Engineer: The target is the papain inhibitor from Streptomyces mobaraensis: DIPIGQKMTGKMTYYTDKGYGACGTPIDASSQDLVAIPAAWWTTPNPNNDPLCRGVSVEVSYNGRTIRVPVRDKCPSCDRTHIDLSQAAFAKLAPLDRGVVNGITWKFVR

The starting binder is an antibody Fv: VH: QVQLQESGPGLVKPSETLSLTCTVSGFSNSGYRWHWVRQAPGKGLEWLGVIYSGVPLSYNTPFTSRLTISVDTSKNQFSLKLSSVTAADTAVYYCARREHYVLEHWGQGTLVTVSS VL: EIVLTQSPDFQSVTPKEKVTITCRASQSVIYRFHWYQQKPDQSPKLLIKHVSTLQSGIPSRFSGSGSGTDFTLTINSLEAEDAATYYCQQSFHDPLTFGQGTKLEIK

This is the structural model for those sequences.
Amino acid sequence: DIPIGQKMTGKMTYYTDKGYGACGTPIDASSQDLVAIPAAWWTTPNPNNDPLCRGVSVEVSYNGRTIRVPVRDKCPSCDRTHIDLSQAAFAKLAPLDRGVVNGITWKFVR
Amino acid sequence: QVQLQESGPGLVKPSETLSLTCTVSGFSNSGYRWHWVRQAPGKGLEWLGVIYSGVPLSYNTPFTSRLTISVDTSKNQFSLKLSSVTAADTAVYYCARREHYVLEHWGQGTLVTVSS
Amino acid sequence: EIVLTQSPDFQSVTPKEKVTITCRASQSVIYRFHWYQQKPDQSPKLLIKHVSTLQSGIPSRFSGSGSGTDFTLTINSLEAEDAATYYCQQSFHDPLTFGQGTKLEIK
């Protein structure tokens, strides 16, 4: 089960790729708000049908700011509390030249 | 348009450290994934690892104890160090940048021979 | 680790004929599946990304198809310049993995 509302502490990174995300829809991480979720949270053989792709978002807080972004993608290289934000989403929380930001909090939301 | 060029010694002795650099035109430390891939003579391609914004994100499992990938932003370079080499590490080494979820941009490759 | 198994390992083909190379993944890689061409002493060159999207500058005689675990590269009318080794590659699972390669020669 996806732990809706459970706060986690970890790090955030960003990416800019264009293409089909793990949820099976086209994305452009350079311009759209979205998040790639660590591989460990995915439960289905076909990720297009994963519960994470069905109306789930992430609420991310850092430095007094909070954003909500939809789950659209999977991060194979991320540990369990590391989220990979689209560039557009990351920029709302921190300067892009930071690249990696530790100490963020986040949770799944509907 | 990004261009990548590998450089380093062509010959390394067993048990020593193989050290290579990838010089990048249009280099940006943040936001991009920079990869190393190798190919032993007459063999297939083997992914080694990736670095993002100065932080190694992942190394291929057989290499986790021997491989270090790092960045030098003042020289527009990222680097590979592979310790304790044997003849099995003889290969052409390529650097590459991810774009569109795929290794779209590749360097020309540099042969490293591990020999006494 | 995801194993990609190509077939055949080697094929000798007459010019103008259709060539089919297959690649099977040990688990689903969805759309994160790609084909590279490598000629002797050259770096790999991306041909097709995301199963079927032809890379800019690649001739239209190349096409890709498949889904999930079973994928095919097709060259519809082989040219002499297509003699090369072809690799499939997945980028959905960590670590990234390549097929063992298919060497294609012209008769």

Where does it sit?

Analyst: It covers the target's Thr13 to Ala22 stretch, Asp73 to Pro76, Asp84, Pro47, and Asp97 to Val100. Binder residues carry H: or L: for heavy or light chain, target residues have no prefix, and numbering is sequential along each chain. All structures and effects here are a model's predictions, plausible but unconfirmed by experiment.

Engineer: What does H:Tyr52Ile do in CDR-H2?

Analyst: It is predicted to be severely damaging. The tyrosine lies against Thr13, Gly99 and Val100 and hydrogen-bonds to the backbones of Tyr14 and Gly99. Isoleucine keeps only Thr13, and new hydrogen bonds from CDR-H1 don't compensate. A short, branched side chain probably cannot span this surface as a ring does. The starting design remains the incumbent, our best so far.

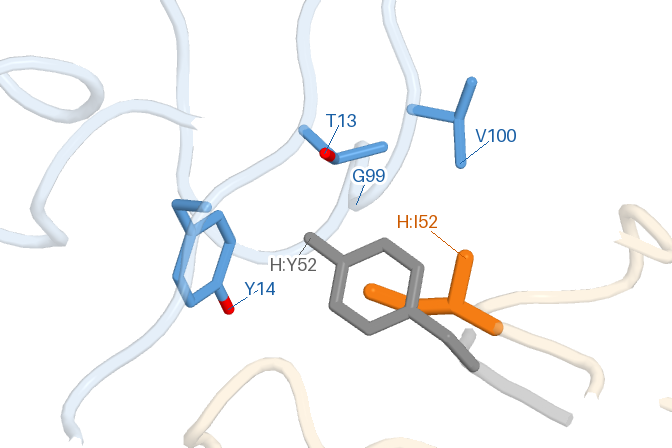
H:Tyr52Ile beside Thr13, Gly99 and Val100, with the old side chain gray, the new one orange and target residues blue. The close-ups each come from a single predicted structure, whose polar contacts are dashed; the text counts only contacts that most of the models share.

Engineer: How about H:Ser53Asn in CDR-H2 with L:Phe92Tyr in CDR-L3?

Analyst: The modelled interface deteriorates sharply, so both are dropped. H:Ser53 originally touches Gly99, while L:Phe92 meets Ala22, Pro47 and Lys74. The variant has no reliable placement, so contacts cannot explain the loss.

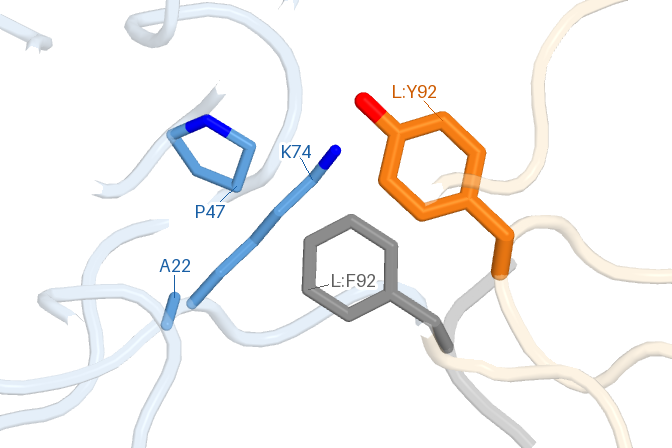
L:Phe92Tyr near Ala22, Pro47 and Lys74.

Engineer: And H:His100Tyr with H:Tyr101His, in CDR-H3?

Analyst: This step is predicted to destabilize the complex greatly, and the incumbent stays. Both original residues bond to Asp17 through their backbones, and H:Tyr101 also nestles among Tyr15, Lys18, Gly19 and Asp73. A smaller, more polar histidine may fill that space poorly, but the new pose is too uncertain to tell.

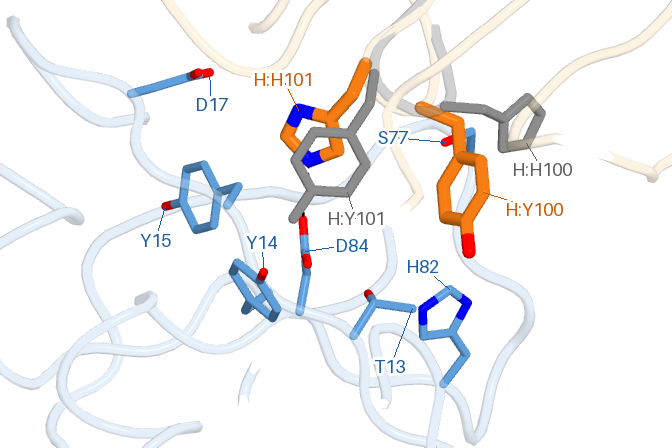
H:His100Tyr and H:Tyr101His near Tyr14, Tyr15 and Asp17, with the old binder laid onto the new pose.

Engineer: What about L:Tyr31Phe and L:Arg32Lys in CDR-L1, plus L:His93Asp in CDR-L3?

Analyst: The predicted effect is slightly positive, making this the incumbent. L:Phe31 still leans on Tyr20, and L:Lys32 preserves the salt bridge to Asp73 while reaching Gly21. Where histidine only grazes Lys74, L:Asp93 forms a salt bridge with it. That charge pairing plausibly helps, though no swap is isolated.

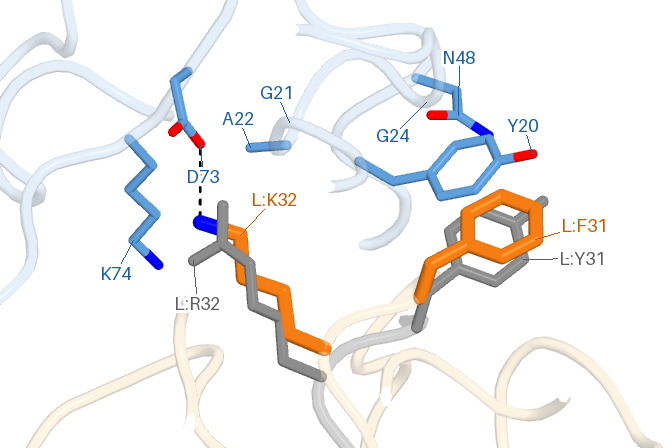
L:Arg32Lys and L:Tyr31Phe near Tyr20, Gly21 and Asp73.

Engineer: What happens with H:Tyr101Phe alone?

Analyst: It is predicted to bind slightly more tightly, and is carried forward. The incumbent's hydrogen bonds to Tyr15 and Asp73 disappear, but the ring remains against Tyr15, Asp17, Gly19 and Ile27, and also meets Lys18. The backbone bond to Asp17 survives. The ring apparently matters more than its hydroxyl.

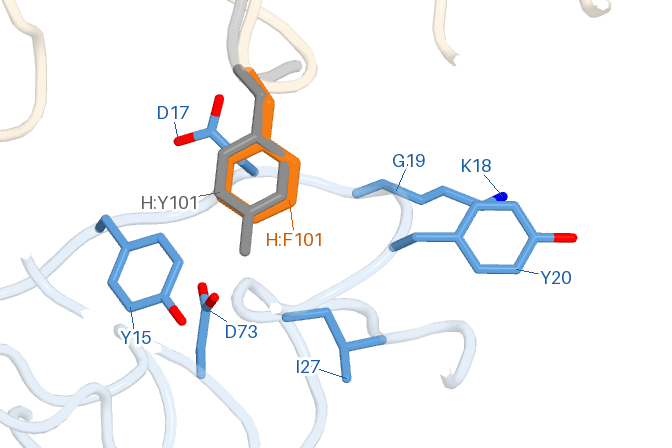
H:Tyr101Phe among Tyr15, Asp17, Ile27 and Asp73.

Engineer: How do L:Ser28Asn and L:Lys32His fare in CDR-L1?

Analyst: They are predicted to be damaging and are discarded. Either residue at L:28 only skims Pro45. L:His32, however, gives up the Asp73 salt bridge and the Gly21 contact. Histidine is shorter than lysine and mostly neutral, so the lost charge pairing is the likelier cause.

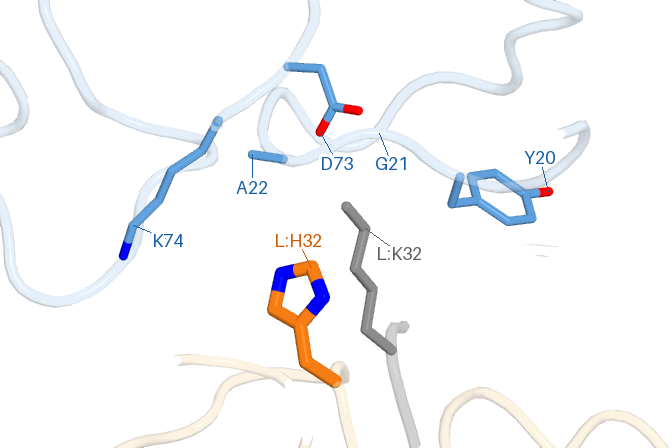
L:Lys32His near Gly21, Ala22 and Asp73.

Engineer: What about H:Ser30Arg in CDR-H1 with H:Tyr52Phe?

Analyst: The modelled interface improves slightly, and both join the incumbent. Arginine extends the Asp97 contact to Leu96. H:Phe52 loses tyrosine's hydrogen bonds but covers Thr13, Tyr14, Gly99 and Val100. Compared with isoleucine, this suggests the ring is what that patch needs, although either swap could supply the gain.

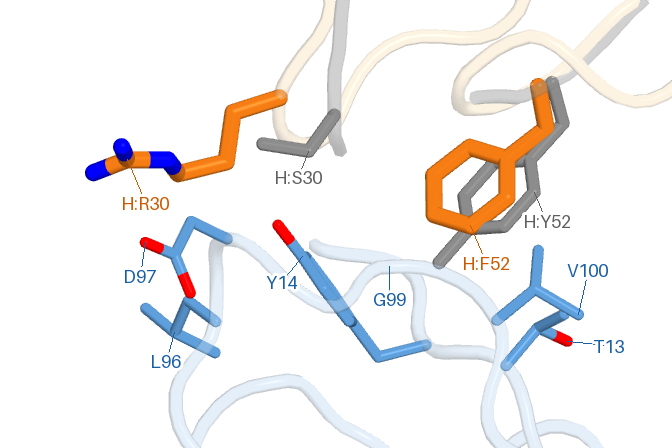
H:Tyr52Phe and H:Ser30Arg near Thr13, Leu96, Asp97 and Val100.

Engineer: And L:Ile30Thr with L:Lys32Arg, in CDR-L1?

Analyst: The pair is predicted to be tolerated, without gain, so the incumbent stands. Threonine keeps Pro47 but loses Asn48. Arginine maintains the Asp73 salt bridge and adds a hydrogen bond to Tyr20's backbone. Either long, positive side chain seems to serve.

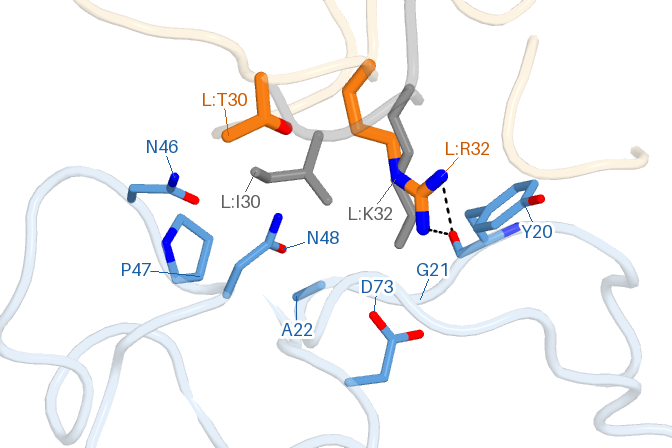
L:Ile30Thr and L:Lys32Arg near Tyr20, Pro47, Asn48 and Asp73.

Engineer: What do L:Phe92Tyr and L:Asp93Trp do together?

Analyst: That variant is predicted to bind more weakly and is set aside. Tyrosine hydrogen-bonds to Lys74 but leaves Pro47. Tryptophan trades the Lys74 salt bridge for contact with Ala39 and Pro76. Across the interface, H:Phe52 loses Thr13 and Val100, so the added bulk may shift the whole binder.

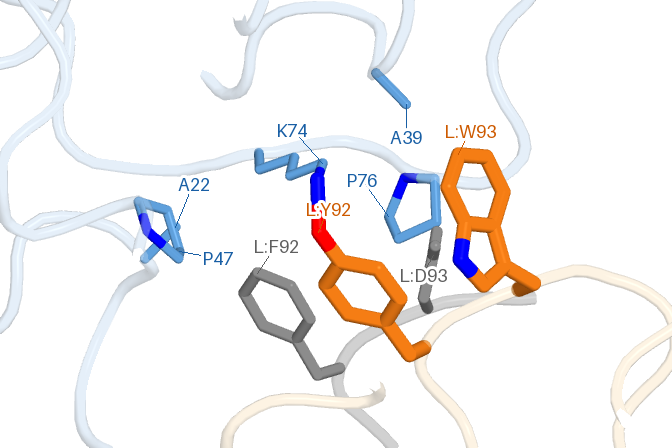
L:Phe92Tyr and L:Asp93Trp near Ala39, Lys74 and Pro76.

Engineer: And L:Phe92Ser by itself?

Analyst: The predicted effect is neutral, leaving the incumbent in place. Phenylalanine rests against Pro47 and Lys74, whereas serine scarcely reaches the target. This particular ring appears dispensable despite its contacts.

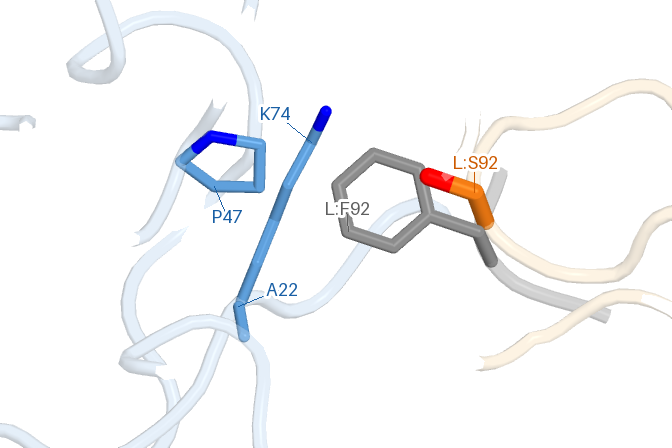
L:Phe92Ser near Ala22, Pro47 and Lys74.

Engineer: How about H:His100Asn with L:Phe92Asn?

Analyst: This step is predicted to be advantageous and becomes the incumbent. H:Asn100 retains the backbone bond to Asp17, settles against Lys18 and hydrogen-bonds to that lysine's backbone. L:Asn92 replaces the ring's contacts with a bond from its own backbone to Lys74. Compact polar residues may suit both spots, but their contributions cannot be separated.

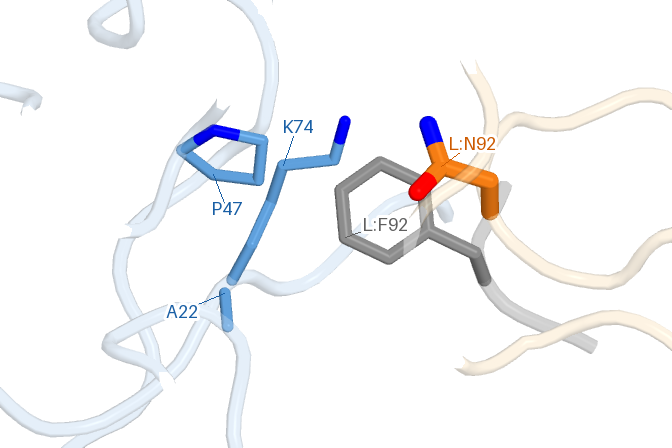
L:Phe92Asn near Ala22, Pro47 and Lys74.

Engineer: What of H:Val55Leu in CDR-H2, L:Thr53Glu in CDR-L2 and L:Ser91Thr in CDR-L3?

Analyst: They are predicted to be tolerated, nothing more, and aren't kept. Leucine adds Lys11 to the existing Val100 contact, while H:Ser58 loses Ser77. L:53 has no lasting contact before or after, and L:91 loses only a faint brush with Pro76.

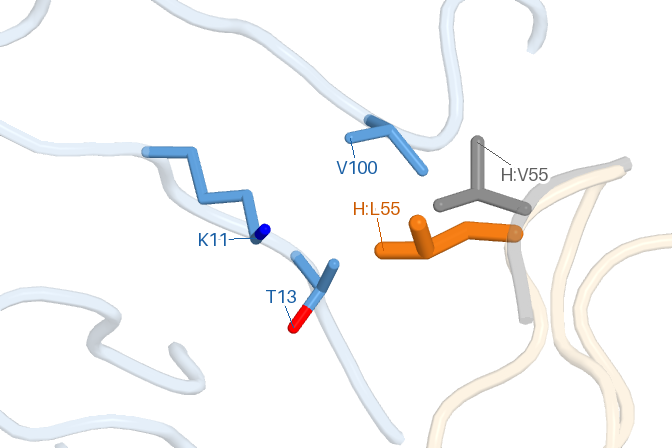
H:Val55Leu near Lys11, Thr13 and Val100.

Engineer: What follows from H:Arg30Phe, H:Asn100Arg and H:Phe101Ser?

Analyst: The predicted effect is strongly negative, so the incumbent holds. H:Phe30 loses arginine's hydrogen bond to the Asp97 backbone, and H:Arg100 touches Asp17 and Lys18 without asparagine's bonds. H:Ser101 keeps its backbone bond but none of the ring's packing. Emptying that space probably hurts, though all three swaps may contribute.

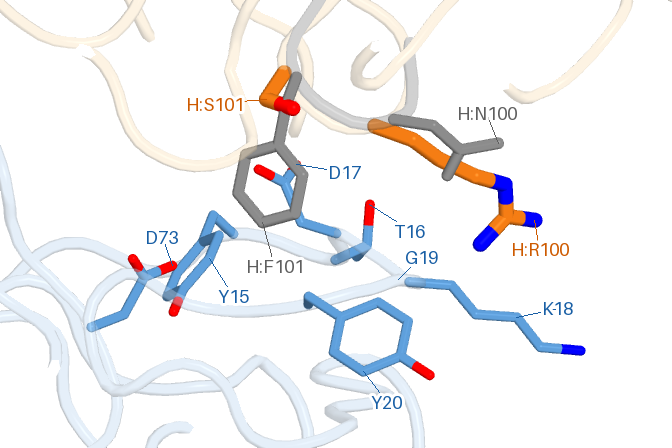
H:Phe101Ser and H:Asn100Arg near Tyr15, Asp17 and Lys18.

Engineer: And H:Glu99Lys in CDR-H3 with L:Ile30Gly?

Analyst: Predicted binding is essentially unchanged, and neither is adopted. H:99 hardly meets Asp17 with either charge. Glycine gives up close contact with Asn46 and Pro47, but L:Ser28 now meets Asn46 and L:Phe31 meets Asn48, perhaps compensating.

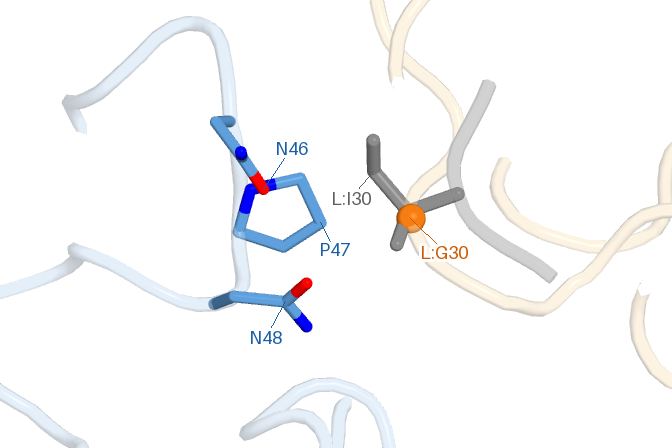
L:Ile30Gly near Asn46, Pro47 and Asn48.

Engineer: Which design comes out best overall?

Analyst: The one carrying H:Ser30Arg, H:Tyr52Phe, H:His100Asn, H:Tyr101Phe, L:Tyr31Phe, L:Arg32Lys, L:Phe92Asn and L:His93Asp. Its interface is confidently modelled, and it is predicted to bind far more tightly than the start: VH: QVQLQESGPGLVKPSETLSLTCTVSGFSNRGYRWHWVRQAPGKGLEWLGVIFSGVPLSYNTPFTSRLTISVDTSKNQFSLKLSSVTAADTAVYYCARRENFVLEHWGQGTLVTVSS VL: EIVLTQSPDFQSVTPKEKVTITCRASQSVIFKFHWYQQKPDQSPKLLIKHVSTLQSGIPSRFSGSGSGTDFTLTINSLEAEDAATYYCQQSNDDPLTFGQGTKLEIK

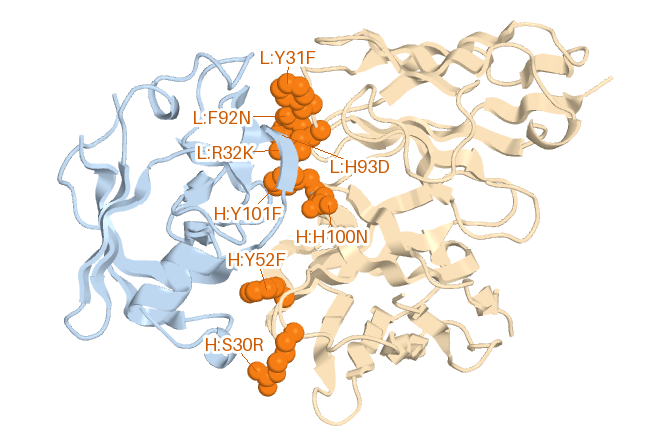
The final complex, with the target pale blue, the binder pale orange and changed side chains as orange spheres.

Engineer: So what does this target want?

Analyst: The predictions favor aromatic rings at H:52, over Thr13, Gly99 and Val100, and at H:101, against Tyr15, Gly19 and Ile27. Phenylalanine suffices at both. They also favor complementary charges: lysine or arginine at L:32 for Asp73, and aspartate at L:93 for Lys74. H:Arg33 and H:Arg98 pair with Asp84 and Asp17, though no swap tests them. Asparagines at H:100 and L:92 are favored together, and arginine fits H:30, while L:30, H:55 and H:99 appear permissive.

The predictions argue against isoleucine at H:52. Less certainly, because these swaps come with others, they discourage histidine or serine at H:101, losing the charge at L:32, tyrosine at L:92 and tryptophan at L:93.